The target is the plasmid stabilization system protein ParE from Opitutaceae.

Target sequence: MKASFNRLAEAELIAAARYLQTEAGLGREFLNEYQAWEGRTRRFPASCPEIAPGVRCGFLKRFKYHVTYTIRGDTLRILYVRSARQAPLRNLLRG

Starting nanobody, numbered sequentially rather than by an antibody scheme: QVQLQESGGGLVQPGGSLRLSCAASGTDIKFSAMGWYRQAPGKERELVASITIISRTEYAESVEGRFTISRDNVKNTLYLQMNSLKPEDTAMYYCRDGINGSWGQGTQVTVSS

In silico complex, binder last:
């Protein structure tokens, strides 16, 4: 299945990678974990738990990030990329 | 301050090839989403190709299979390899940094006999 980003989710992934590069030199390692997670999730899109109807949330264990997505036909649509230290999402308004 | 400088445009015959370059400063392109756009006279600017921070590429249908976007993170430079050029590819080509919304000044590509 294909993957695509909501524009704000892509900005969040970039900001996370830049933050981790600046703070720890680990920007590439973060992106590698994201890519591995996305690859697995594209093969098994229903494997991550639902947090709202049709909205699922995966977890990047090493860097402690949540990746929120929906499934649109043959596309994994990435909606959010957020640190686990951020406050929980209250409104899931992205498409 | 982000600056993007395109180069590599020119006049080429149909079927020819060009490689466009976009030298970036004030931003690190390995941690950015980058794109090439084009604008022909009297038309709207359109996305040609994009590359995500994880190097996933997307292409306009009209150029898929003929154009290749890439980047060199050491030189901080974005590329567009354009093969099998057609007169319809004639346009001003612009580089864009999707994070800052910055545009380059553009480089002209003209495909003509």
């Amino acid at each position: 299945m294909k993957a695509s980003f909501n524009r704000l989710a892509e900005a969040e992934l970039i900001a996370a990678a830049r933050y981790l590069q600046t703070e720890a030199g680990l920007g590439r390692e973060f992106l590698n974990e994201y890519q591995a997670w996305e690859g697995r999730t594209r093969r098994f899109p229903a494997s991550c738990p639902e947090i709202a109807p049709g909205v699922r949330c995966g977890f990047l264990k090493r860097f402690k990030y949540h990746v929120t997505y929906t499934i649109r036909g043959d596309t994994l649509r990435i909606l959010y990329v957020r640190s686990a230290r951020q406050a929980p999402l209250r409104n899931l308004l992205r498409g | 301050q982000v600056q993007l400088q395109e180069s590599g445009g020119g006049l080429v015959q149909p079927g020819g090839s060009l490689r466009l370059s976009c030298a970036a400063s004030g931003t690190d392109i390995k941690f950015s989403a980058m794109g090439w756009y084009r604008q022909a006279p009297g038309k709207e600017r359109e996305l040609v190709a994009s590359i995500t921070i994880i190097s996933r590429t997307e292409y306009a249908e009209s150029v898929e299979g003929r154009f290749t976007i890439s980047r060199d993170n050491v030189k901080n430079t974005l590329y567009l390899q354009m093969n099998s050029l057609k007169p319809e590819d004639t346009a001003m080509y612009y580089c864009r940094d999707g994070i800052n919304g910055s545009w380059g000044q553009g480089t002209q590509v003209t495909v003509s006999s």

All structures and binding outcomes here are computed predictions, not laboratory measurements.

## Design 1

The binder's Lys30, in CDR1, has no lasting contact with the target. What does K30E do?

The predicted effect is strongly positive, and this becomes the running best. Glu30 forms a salt bridge with the target's Arg28. Reversing the charge probably turns an unwelcome neighbor for that arginine into a partner.

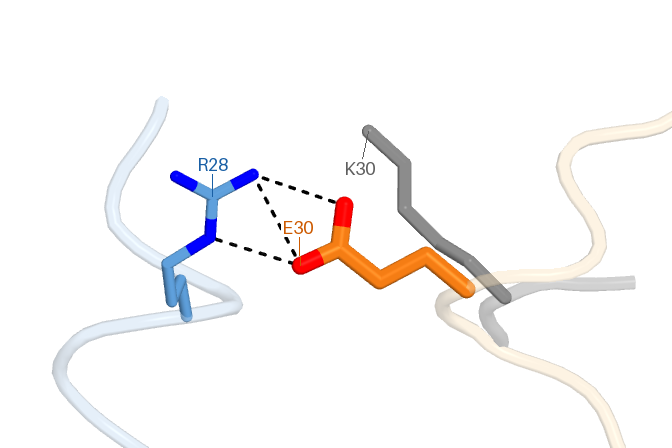
K30E beside the target's Arg28, with the old side chain gray, the new one orange and target residues blue. Dashes in these pictures mark polar contacts in a single prediction; a bond that most other predictions lack is treated as absent in the text.

## Design 2

The binder's Phe31 lies against the target's Gln21, Gly27, Arg28 and Leu31. In CDR2, Thr52 grazes target Glu10, and Ile54 meets target Phe5, Tyr34 and Gln35. How does F31V/T52V/I54V fare?

It ranks far lower, and the binder cannot be placed reliably. Losing the large ring is a plausible cause, but the changes are not separated here.

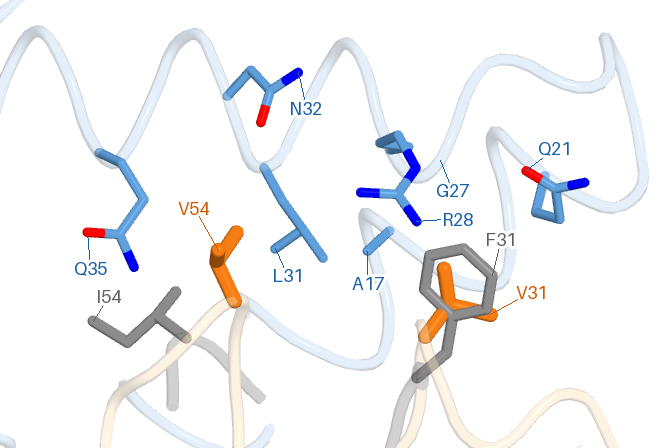
F31V and I54V, with target residues including Gln21, Leu31 and Gln35.

## Design 3

In CDR3, Ile99 rests on the target's Ile14 and Arg18. Can I99L do the same job?

The calculation disfavors it. Leu99 keeps Arg18 but loses Ile14, suggesting that a side chain branched close to the backbone fits this spot better.

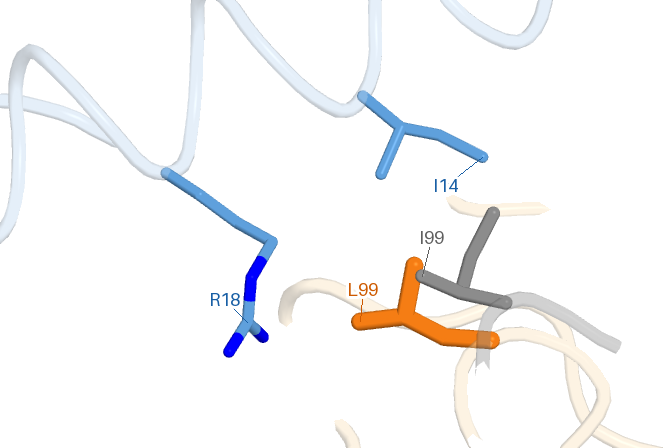
I99L with the target's Ile14 and Arg18.

## Design 4

Ser32 of CDR1 only brushes the target's Ile14 and Arg18. What follows from S32N?

The ranking is essentially unchanged, and the running best stays. Asn32 makes no persistent contact, but there was apparently little to lose.

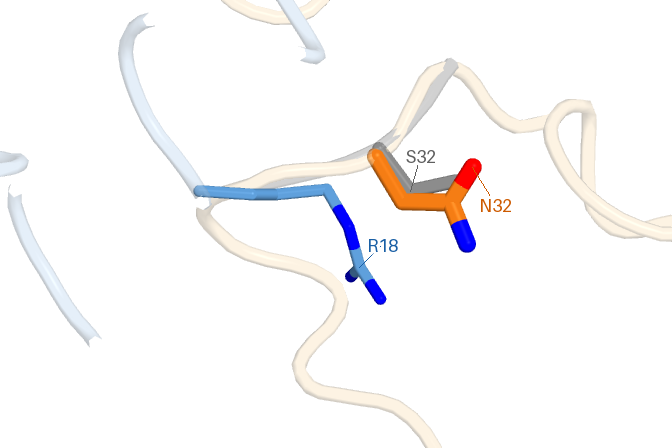
S32N near the target's Arg18.

## Design 5

Besides covering target Gln21, Gly27, Arg28 and Leu31, the binder's Phe31 hydrogen-bonds through its backbone to target Arg18. What happens with F31L?

This is expected to be a much weaker binder. Leu31 of the binder retains the hydrogen bond and Gln21 but misses the rest, and binder Ile53 loses target Leu13. Leucine, though hydrophobic, seems unable to span the surface the ring covers.

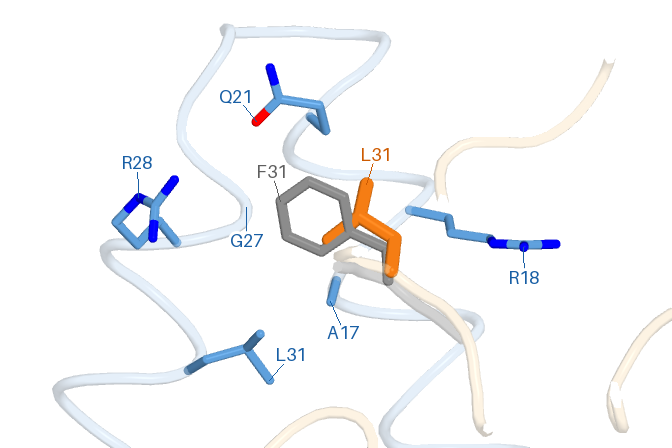
F31L with target residues including Arg18, Gln21, Gly27, Arg28 and Leu31.

## Design 6

The binder's Asp28 skims target Arg18, and Ile99 contacts target Ile14 and Arg18. Arg56, in CDR2, forms a salt bridge with target Glu38 but sits near the like-charged target Arg42. Where does D28L/R56W/I99V rank?

It ranks below the running best. Trp56 trades the salt bridge for packing against target Ala3, Ser4, Phe5 and Glu38, while Leu28 and Val99 keep the old contacts. The lost charge pairing may matter, but no single change can be blamed.

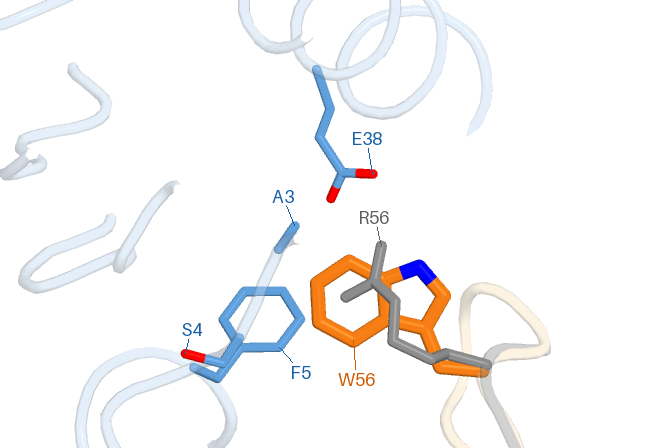
R56W with the target's Ala3, Ser4, Phe5 and Glu38.

## Design 7

The binder's Glu30 pairs with target Arg28, Ile54 meets target Phe5, Tyr34 and Gln35, and Ile99 meets target Ile14 and Arg18. What is the effect of E30D/I54T/I99Q?

It underperforms badly in silico, with no dependable binding arrangement. Shortening the acid while making both hydrophobic side chains polar may remove too much, though each change's share is unknown.

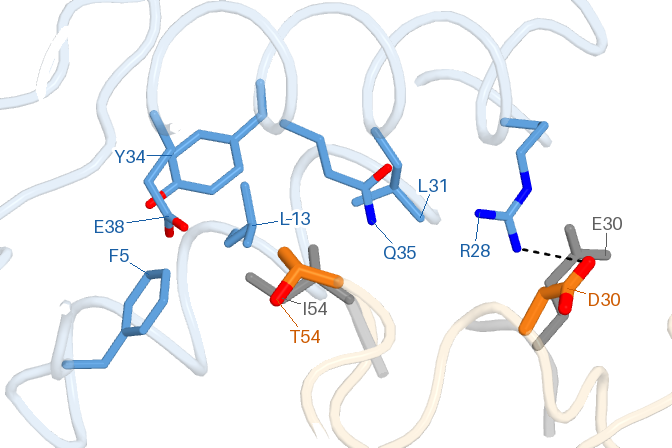
I54T and E30D, with target residues including Phe5, Arg28, Tyr34 and Gln35.

## Design 8

The binder's Ile54 sits against target Phe5, Tyr34 and Gln35. What does I54V do alone?

The calculation favors it, making it the new running best. Val54 keeps those contacts and adds a backbone hydrogen bond to Gln35. The binder also gains hydrogen bonds from Ser32 to target Arg18 and from the Ile53 backbone to target Glu10. Thr52 reaches target Phe5, and Arg56 no longer sits close to target Arg42. The smaller side chain probably lets CDR2 settle more snugly.

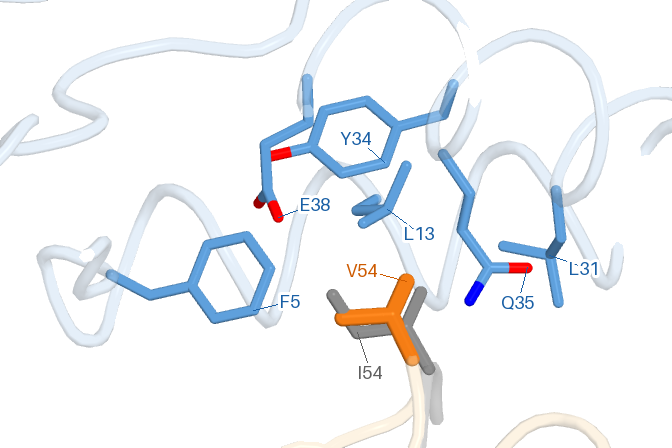
I54V with target residues including Phe5, Tyr34 and Gln35.

## Design 9

The binder's Ile53 contacts target Glu10, Leu13, Ile14 and Leu31, with a backbone hydrogen bond to Glu10. How does I53V compare?

The predicted effect is strongly negative. Val53 keeps the hydrophobic partners but loses Glu10, and the binder's Thr27 and Ser32 lose their hydrogen bonds to target Arg18. New packing by Arg56 and Ile99 evidently does not compensate. In this sequence, the trim seems to shift the binder's seating.

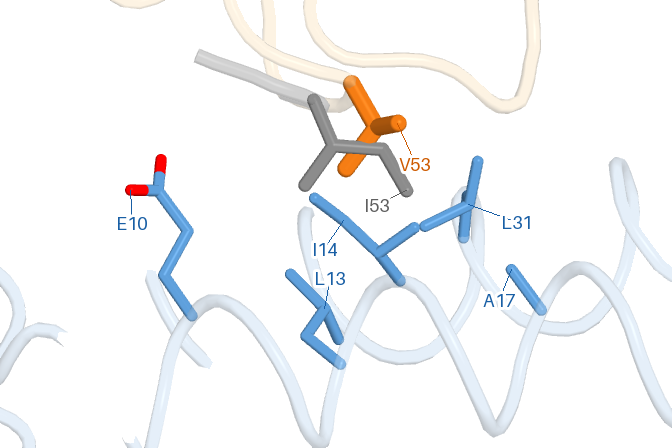
I53V with target residues including Glu10, Leu13, Ile14 and Leu31.

## Design 10

The binder's Thr52 touches target Phe5 and Glu10. Does T52S make a difference?

The calculation is roughly indifferent, so Thr52 stays. Ser52 only grazes both residues, suggesting that threonine's methyl group contributes little.

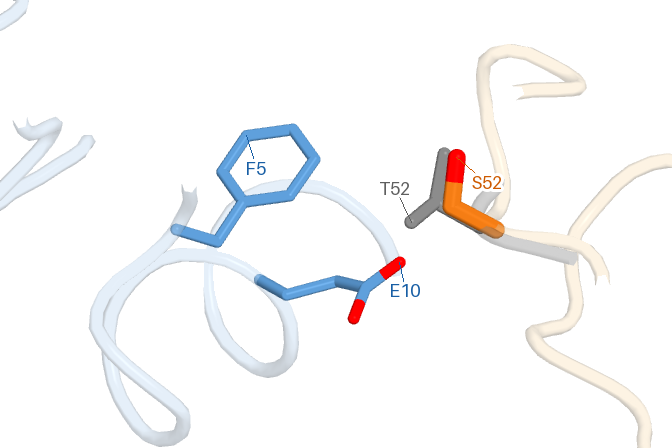
T52S with the target's Phe5 and Glu10.

## Design 11

Neither Met34 in CDR1 nor Gly98 in CDR3 has a stable target contact, while Ile53 engages target Glu10, Leu13, Ile14 and Leu31. What comes of M34L/I53V/G98E?

It outperforms the running best in silico, and all three changes carry forward. Val53 keeps the hydrophobic contacts and, this time, the backbone hydrogen bond to Glu10. Leu34 and Glu98 make no steady contact. Since I53V alone was disfavored, one or both may help indirectly, perhaps by shaping the loops, but the contacts do not show how.

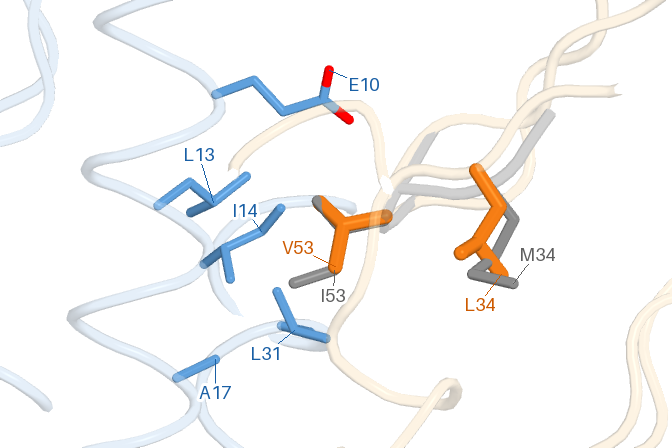
I53V and M34L, with target residues including Glu10, Leu13, Ile14 and Leu31.

## Design 12

The binder's Phe31 now covers target Ala17, Arg18, Gln21, Gly27 and Leu31. What does F31V do by itself?

It ranks far lower, and its position on the target is uncertain. Valine is probably too small for this patch, which may also account for design 2.

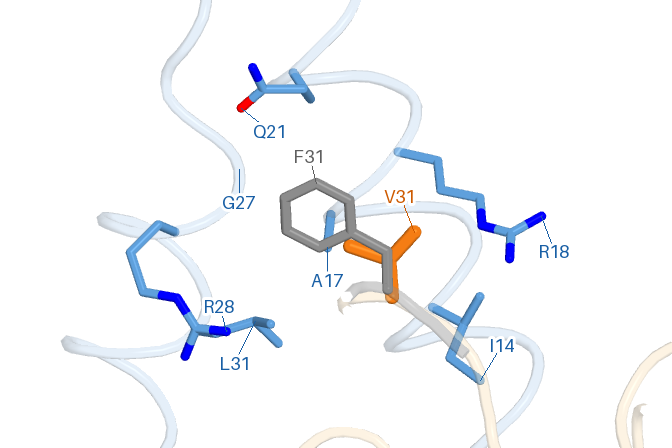
F31V laid onto the earlier design's pose, with target residues including Ala17, Gln21 and Leu31.

## Design 13

The binder's Thr52 lies against target Phe5 and Glu10. How is T52F received?

The calculation strongly disfavors it. Phe52 touches only Glu10. The binder's Val53 and Thr27 lose their hydrogen bonds to target Glu10 and Arg18, respectively, and Val54 loses target Phe5. The ring likely crowds a space suited to threonine or serine.

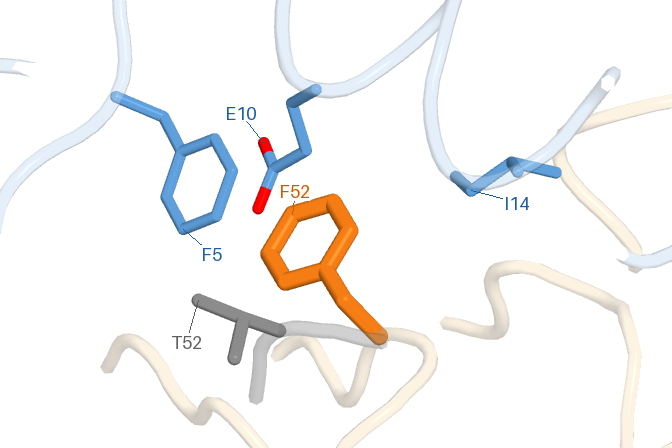
T52F with the target's Phe5, Glu10 and Ile14.

## Design 14

The binder's Val53 nestles against target Leu13, Ile14 and Leu31, its backbone bonded to target Glu10. What about V53L?

Predicted binding is much weaker. Leu53 loses Leu13 and the hydrogen bond, and the binder's Thr27, Phe31 and Thr52 also shed contacts. Leucine branches farther out than valine or isoleucine, which may push the loop out of position.

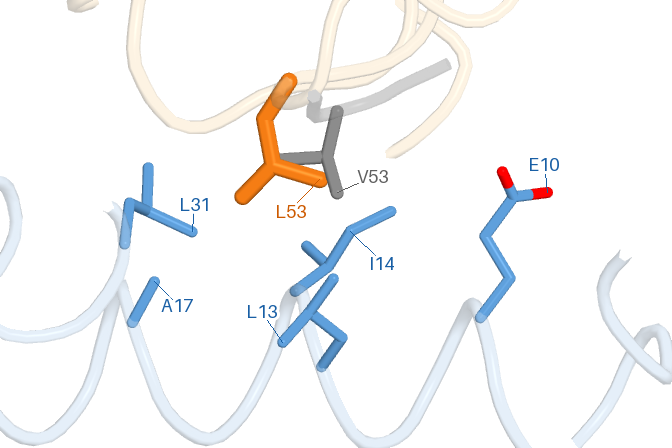
V53L with target residues including Glu10, Leu13, Ile14 and Leu31.

## Design 15

The binder's Phe31 spans target Ala17, Arg18, Gln21, Gly27 and Leu31. How does F31T perform?

It falls far below the running best, and no trustworthy placement emerges. Small and polar, threonine presumably cannot replace the ring's broad nonpolar face.

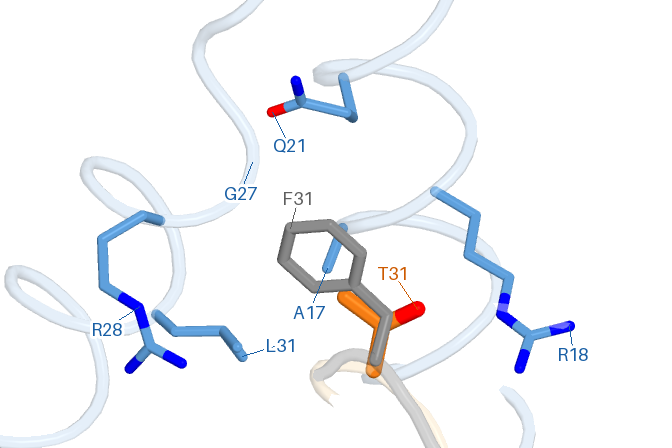
F31T laid onto the earlier design's pose, with target residues including Ala17, Gln21 and Leu31.

## Design 16

Thr27 of CDR1 hydrogen-bonds to the target's Arg18. What does T27G mean for the design?

The predicted effect is negligible, and Thr27 is kept. Glycine makes no lasting contact here, so that hydrogen bond appears dispensable.

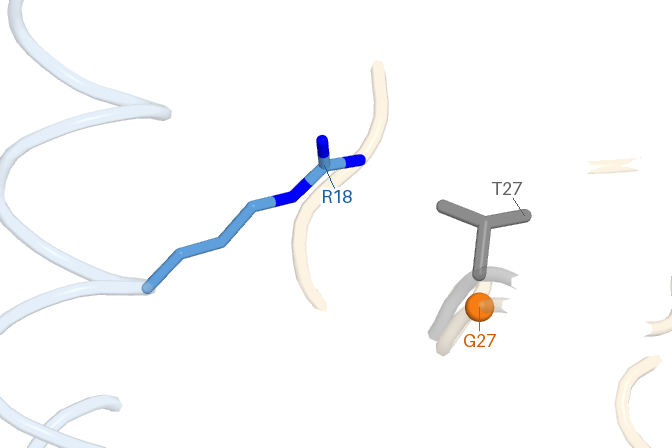
T27G near the target's Arg18.

## Design 17

The binder's Thr27 bonds to target Arg18, Phe31 covers the patch from target Ala17 to Leu31, and Thr52 meets target Phe5 and Glu10. What results from T27I/F31M/T52R?

The combination underperforms by a wide margin in silico. Arg52 gains a salt bridge with Glu10 but loses Phe5, and Ile27 merely brushes Arg18. Met31 and Val53 both lose target Leu31, and Ile99 loses target Ala11. The lost packing probably outweighs the new charge pair, though no change is isolated.

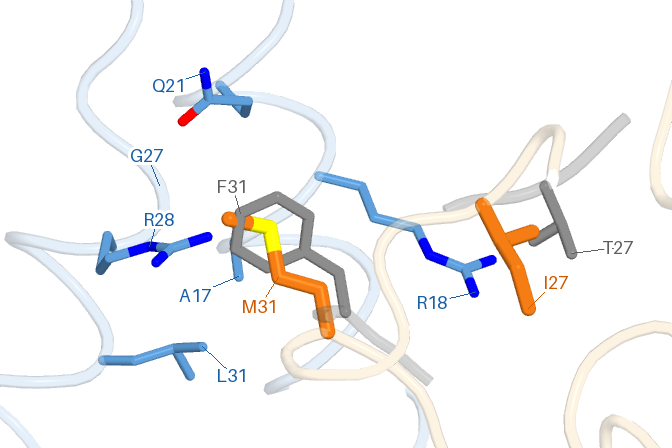
F31M and T27I, with target residues including Ala17, Arg18, Gln21 and Leu31.

## Design 18

The binder's Arg56 forms a salt bridge with target Glu38, touches target Ala3 and hydrogen-bonds to its backbone. Where does R56T land?

It ranks about level, and Arg56 remains. Thr56 has no sustained target contact, so the arginine's interactions seem to add little overall. This casts doubt on the lost salt bridge as the explanation for design 6.

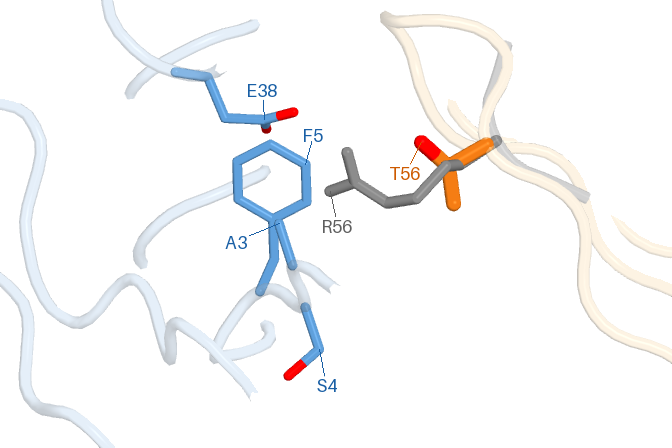
R56T with the target's Ala3, Ser4, Phe5 and Glu38.

## What the predictions favor

The best overall is design 11, carrying K30E/M34L/I53V/I54V/G98E. It ranks far above the start, with a confidently predicted interface.

Final sequence: QVQLQESGGGLVQPGGSLRLSCAASGTDIEFSALGWYRQAPGKERELVASITVVSRTEYAESVEGRFTISRDNVKNTLYLQMNSLKPEDTAMYYCRDEINGSWGQGTQVTVSS

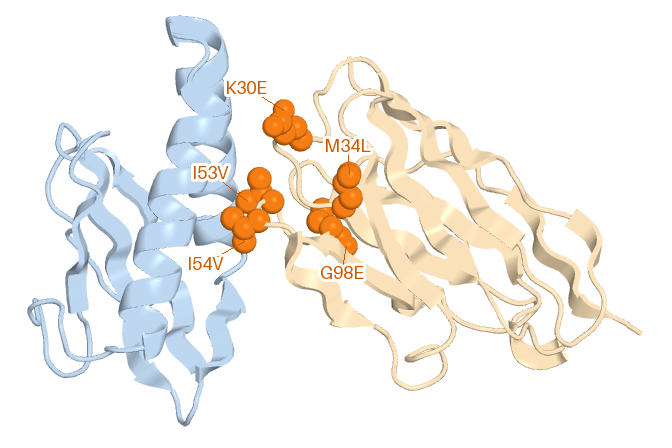
The final complex, with the target pale blue, the binder pale orange and side chains that differ from the start as orange spheres.

The predictions favor a binder with glutamate at position 30, facing target Arg28, and phenylalanine at 31, covering target Ala17, Arg18, Gln21, Gly27 and Leu31. In CDR2 they favor a small residue at 52, threonine or serine, and valine at 54 against target Phe5, Tyr34 and Gln35. Position 53 suits a beta-branched hydrophobic side chain against target Leu13, Ile14 and Leu31, with its backbone bonded to Glu10: isoleucine, or valine when accompanied by the binder's Leu34 and Glu98. Isoleucine at 99 is preferred beside target Ile14.

The calculations argue against smaller side chains at 31, bulk at 52 and leucine at 53 or 99. Binder positions 27, 32 and 56 each tolerate the single change tried there, so shape fit and the charge pair with Arg28 appear to matter more than these polar contacts.